# Nanobody substitutions against a cupin domain

The target is a cupin type-2 domain-containing protein from Chloroflexota. The binding site spans its N-terminal strand, a neighboring loop and a largely hydrophobic sheet surface.

Target sequence: MTTLTQLEWRTMADDHRYLIRDMALGDTTISETVLHPDQSTKGHAHPWPEVYLCNAGEGTLYLDHDGGHPLVAGARYVIPGGVHHRVSTVKGVTFTCVFEGPRR

Starting nanobody: QVQLVETGGGLVQAGGSLRLSCAASGNLSNLIFMGWFRQAPGKQRELVAAIFSNGVILYADSVKGRFTISRDNTKGSVYLQMNSLKPEDTAVYYCAALLFSGAASLLVYWGRGTQVTVSS

Structure prediction before any mutation:
Amino acid sequence: MTTLTQLEWRTMADDHRYLIRDMALGDTTISETVLHPDQSTKGHAHPWPEVYLCNAGEGTLYLDHDGGHPLVAGARYVIPGGVHHRVSTVKGVTFTCVFEGPRR
Amino acid sequence: QVQLVETGGGLVQAGGSLRLSCAASGNLSNLIFMGWFRQAPGKQRELVAAIFSNGVILYADSVKGRFTISRDNTKGSVYLQMNSLKPEDTAVYYCAALLFSGAASLLVYWGRGTQVTVSS
Repeated sequence: MTTLTQLEWRTMADDHRYLIRDMALGDTTISETVLHPDQSTKGHAHPWPEVYLCNAGEGTLYLDHDGGHPLVAGARYVIPGGVHHRVSTVKGVTFTCVFEGPRR
Repeated sequence: QVQLVETGGGLVQAGGSLRLSCAASGNLSNLIFMGWFRQAPGKQRELVAAIFSNGVILYADSVKGRFTISRDNTKGSVYLQMNSLKPEDTAVYYCAALLFSGAASLLVYWGRGTQVTVSS
């Protein structure tokens, strides 16, 4: 018997920079970020890998010292563990992150 | 509506191999990923491997190098090749499909699960 679950969002941040909402899928976190115009995420690195999926808008994903990677609707990236990552946008961008474990 | 049917579980000796299959049917046009989760008794359901609609793959650290996920796009089937199995891999393995359901909604379909038991 196939079962269907509608996931529940929990707001993690809601300010002038972004709206971040998380949901749990077993031990996996699915997170949606709405990054507001002219904003940038703070940037960080962590030991676990993370998948980024761009849903809407456009922005730039910076990985360590790279010149940036386009974050446009349909773009998908795997960020290896230990790699610093940050997103910036001029007009706003909405993207989903998938990672193992809770937000840490 | 989506249906997921897992097959391929069973009992195997440590160091052995199994191949799980997940047959998917129904409307998968908004698919984000398909993949495998596993749950041992008294434990939280944990990610094993996921394959995204564009072919990007994510593995849990505990299975990297031993498990391989693949997808047959013509049949909508997802496979998990499990090599070098360990007793700690013992669990019920669930096929999962994550889809967009409109602007901001996400839906997860879960199969019934298939038992994998690895004896020492």

Numbering is sequential along each chain, with no antibody scheme. All structures and binding outcomes here are computed, not measured.

At the start, the nanobody's CDR3 runs alongside target residues T2 to W9. Its CDR2 covers target V51, L53 and V98, while its framework meets target L25 and D27. Each variant is compared with the working design, the best one so far.

## V108A

With V108A, computed binding goes up. This CDR3 position keeps its backbone hydrogen bond to target T5 and its packing on L7, but loses target L25. The contacts do not explain the gain. A108 joins the working design.

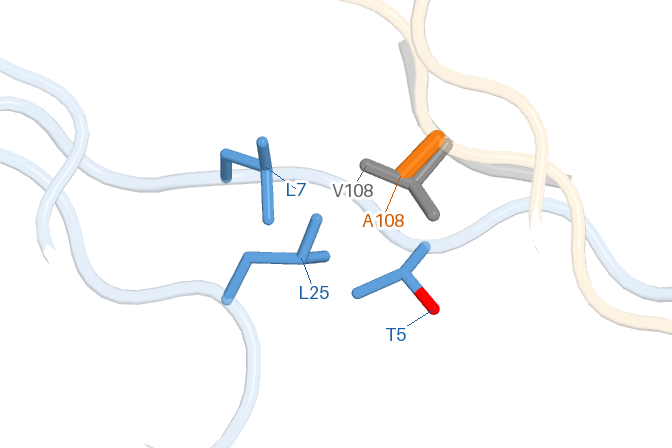
V108A near target T5, L7 and L25, with the old side chain gray, the new one orange and target residues blue. Each close-up shows one of several predicted models, with close polar atoms joined by dashes; the text counts only contacts that most of the models share.

## F100W + L106V

This CDR3 pair ranks worse and is dropped. Position 100 trades glancing contacts with target N55 and T96 for one with W9. Valine at 106 gains a backbone hydrogen bond and packing with target L7 and keeps M23, but loses W9 and I30. Its shorter reach may matter, though neither substitution is isolated.

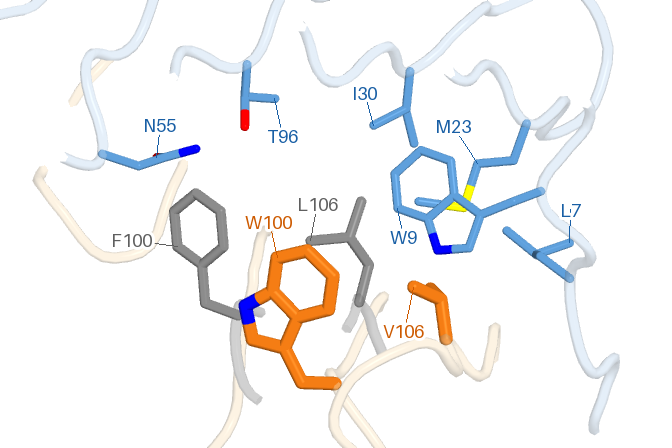
F100W + L106V with target L7, W9, M23, I30, N55 and T96.

## G102T

Predicted affinity is about the same with G102T. Neither residue makes lasting contact with the target from this part of CDR3, and small packing losses elsewhere have little apparent cost. Glycine stays.

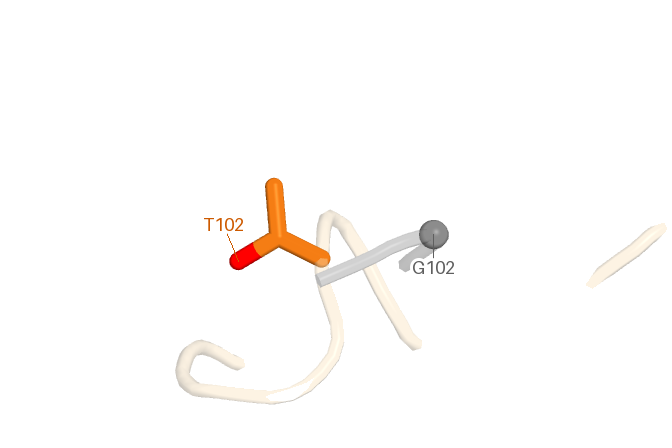
G102T, with no target residue close enough to draw.

## Y109M

Y109M lowers predicted affinity. The CDR3 tyrosine rests on target T2 and L4, whereas the methionine variant yields no reliable pose. A flat ring may suit this strand better than a flexible chain, but that is tentative. Y109 remains.

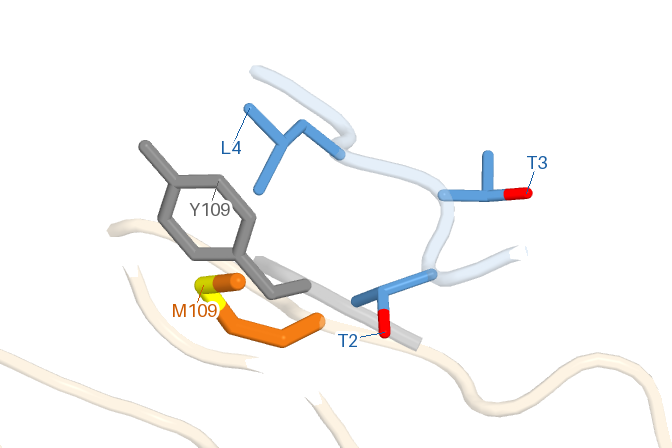
Y109M beside target T2, T3 and L4.

## L98I

The predicted effect of L98I is negative. Leucine, in CDR3, lies against target I30; with isoleucine, the binding arrangement is too uncertain to interpret. The two are equal in size, so shape may matter here. Leucine is retained.

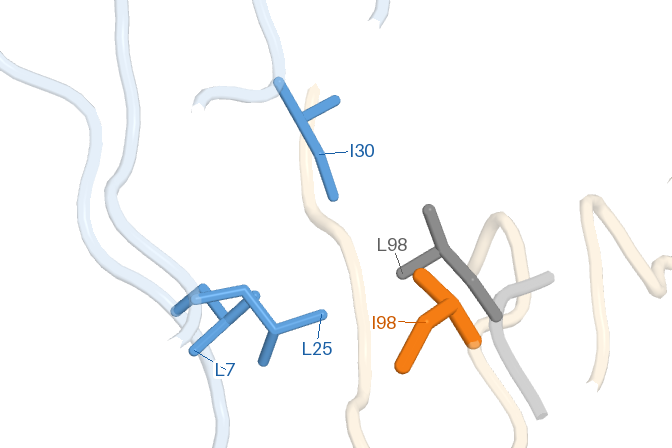
L98I with target L7, L25 and I30.

## S105Y

S105Y leaves computed binding essentially unchanged. The CDR3 serine has no consistent partner, and tyrosine reaches target Q6. Covering this polar side chain seems to offer little, and the substitution is not kept.

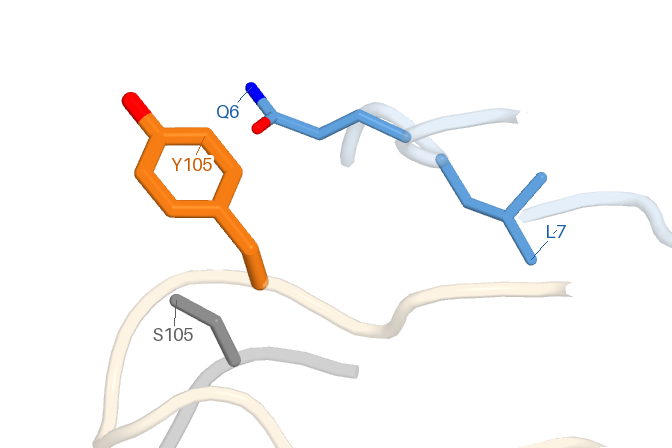
S105Y near target Q6 and L7.

## S53T + L106F

Predicted affinity rises with S53T + L106F. In CDR2, threonine preserves serine's hydrogen bond to target R76. Phenylalanine at 106 keeps leucine's contacts with target W9, M23 and I30, adding packing and a backbone hydrogen bond with L7. The ring plausibly fills this hydrophobic patch better, although the gain belongs to the pair. Both carry forward.

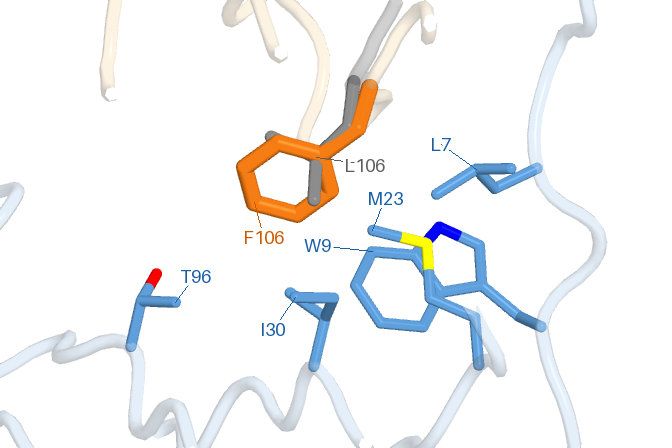
L106F among target L7, W9, M23, I30 and T96.

## N54Q

N54Q ranks better and enters the working design. Asparagine, in CDR2, packs against target R76, while the longer glutamine only grazes G74 in this model. That change offers no clear reason for the improvement.

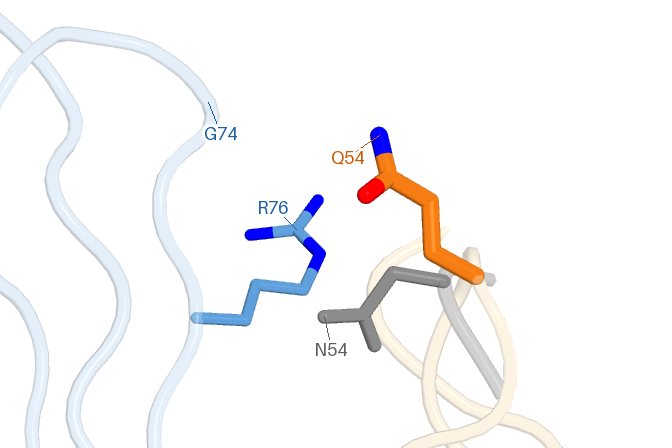
N54Q beside target G74 and R76.

## S105Y

On the updated working design, the predicted effect of S105Y is again neutral. Serine now brushes target Q6 and W9, and tyrosine sits more fully against both. The extra contact brings no evident benefit, so serine stays.

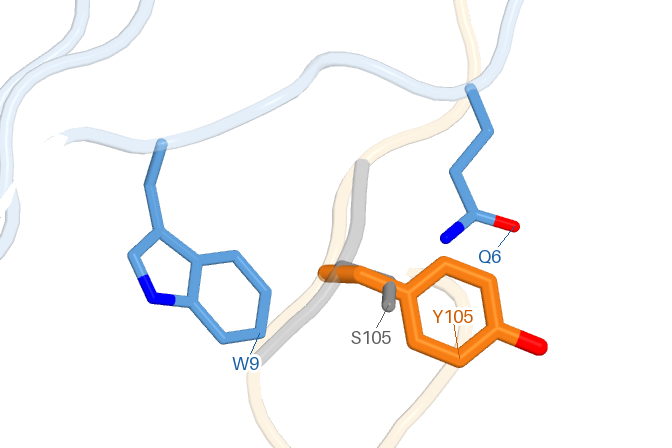
S105Y with target Q6 and W9.

## I32V + A108V

Computed binding goes up with I32V + A108V, and both are adopted. In CDR1, either residue at 32 only skims target L53. Valine at 108 keeps the backbone bond to target T5 and adds packing on T5 and L25. That packing could help, but alanine ranked better earlier, so the preference may depend on the surrounding residues.

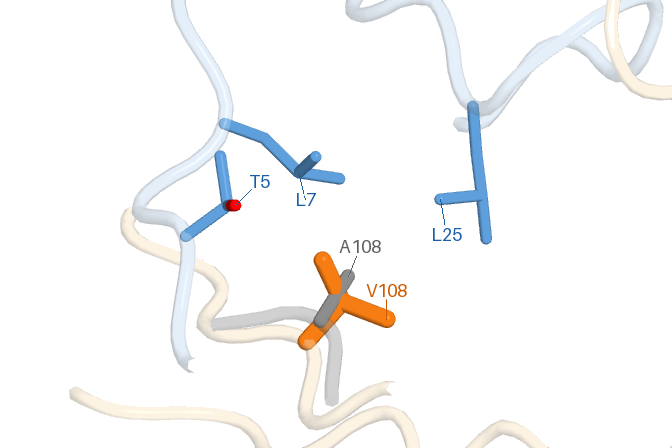
A108V near target T5, L7 and L25.

## L58I + S105H

Predicted affinity falls sharply with L58I + S105H. Leucine, in CDR2, packs on target P49 and V98, whereas isoleucine merely grazes V51. Histidine at 105 makes only faint contact with target Q6 and W9. Elsewhere, binder D61 loses its hydrogen bond to target E100. Since 105 tolerates tyrosine, lost packing at 58 is the likelier cause. Neither substitution is kept.

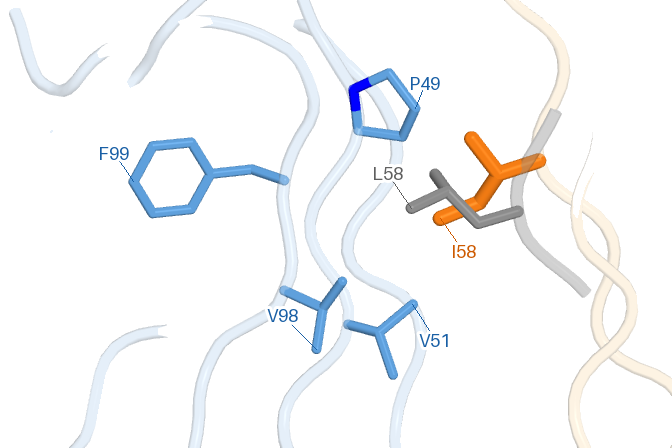
L58I with target P49, V51, V98 and F99.

## F106I + Y109H

This combination ranks far worse and is discarded. Isoleucine keeps the backbone bond to target L7 and meets W9 and M23, but loses phenylalanine's packing on L7, I30 and T96. Histidine at 109 holds target L4 but releases T2, and binder Q3 loses its hydrogen bond to T2. Either smaller side chain could contribute to the drop.

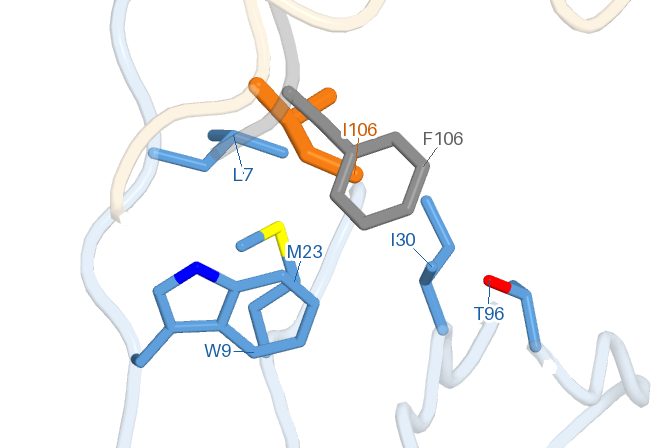
F106I among target L7, W9, M23, I30 and T96.

## Q54N + A104R

Computed binding goes down steeply with Q54N + A104R. Both residues at 54 pack on target R76 in these models. In CDR3, A104 sits against target R21 and E32, with a backbone hydrogen bond to E32. Arginine bonds to W9 and R21 instead, and binder F106 loses packing on target L7. The bulky residue may displace the loop, but the pair also undoes the favorable N54Q. The working design stands.

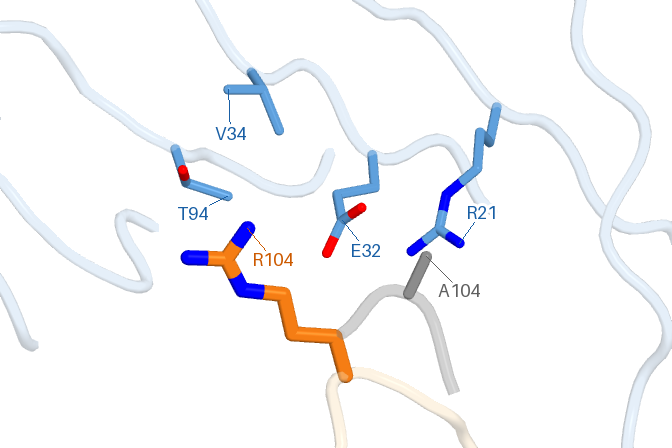
A104R near target R21, E32, V34 and T94.

## L98M + Y109R

Predicted affinity is much lower for L98M + Y109R. Methionine packs on target I30, where leucine lightly touches L7, L25 and I30. Arginine retains tyrosine's contacts with target T2 and L4. However, binder F106 loses both its backbone bond and its packing with target L7, suggesting that CDR3 shifts. Both substitutions are left behind.

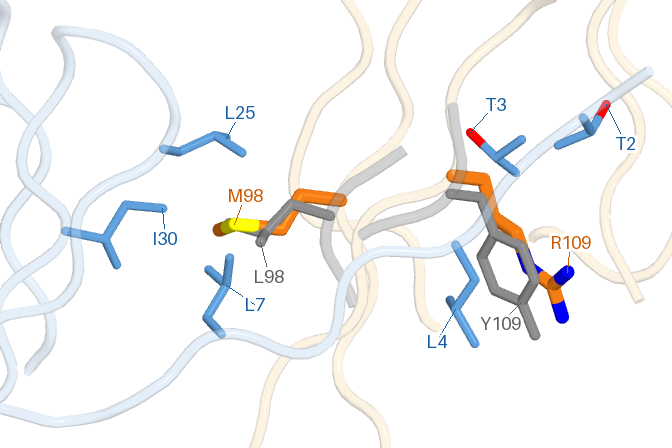
L98M + Y109R with target T2, T3, L4, L7, L25 and I30.

## V32I + S105L

V32I + S105L ranks about level with the working design and is not adopted. Position 32 still skims target L53. Leucine at 105 leans more on target Q6, while binder L107 loses target L4. Unless the effects cancel, both positions appear tolerant.

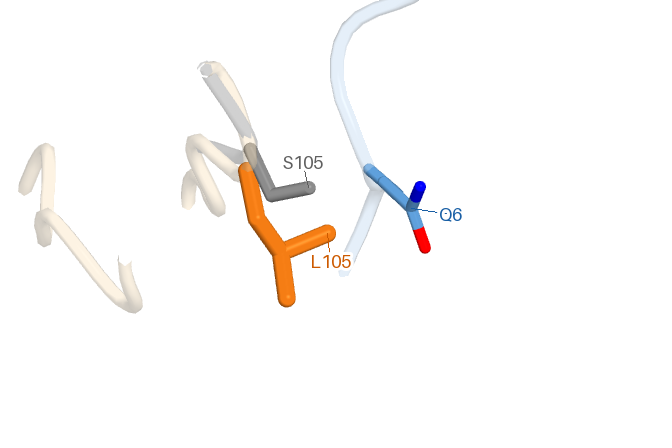
S105L beside target Q6.

## F52W

The predicted effect of F52W is strongly negative. In CDR2, phenylalanine covers target V51, L53 and V98; tryptophan loses V51. Binder L58 also loses target V98, and framework contacts with target T28 and E100 disappear. The larger ring probably changes how the nanobody sits on the sheet. F52 stays.

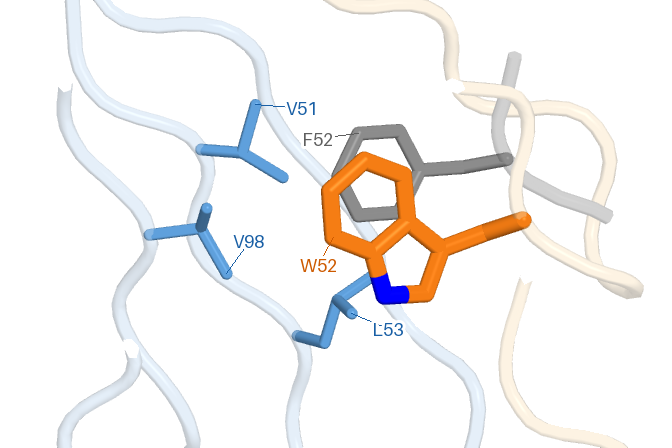
F52W against target V51, L53 and V98.

## What this target wants from a binder

The best design carries I32V + S53T + N54Q + L106F, with position 108 back at valine. It ranks far better than the start and has a confidently predicted interface.

Final nanobody: QVQLVETGGGLVQAGGSLRLSCAASGNLSNLVFMGWFRQAPGKQRELVAAIFTQGVILYADSVKGRFTISRDNTKGSVYLQMNSLKPEDTAVYYCAALLFSGAASFLVYWGRGTQVTVSS

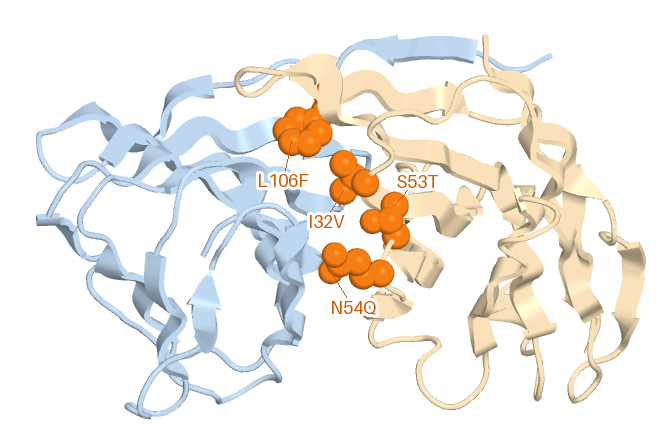
The final complex, with the target pale blue, the binder pale orange and side chains that differ from the start as orange spheres.

The predictions favor a CDR3 paired with the target's N-terminal strand, through backbone bonds from binder 106, 108 and 110 to target L7, T5 and T3. They favor phenylalanine at 106 over target M23 and I30, tyrosine at 109 against target T2 and L4, and leucine at 98. A small hydrophobic residue suits 108.

In CDR2, the predictions favor hydrophobic F52 and L58 on the patch around target V98, with glutamine at 54 near target R76. Framework contacts with target L25 and D27 complete the interface, though they go untested.

Extra bulk at binder 102 or 105 brings no predicted gain. The clearest substitutions to avoid are F52W, L98I and Y109M. Beta-branched residues at 58 or 106 and arginine at 104 also look unfavorable, with the caveat that each appears only in a pair.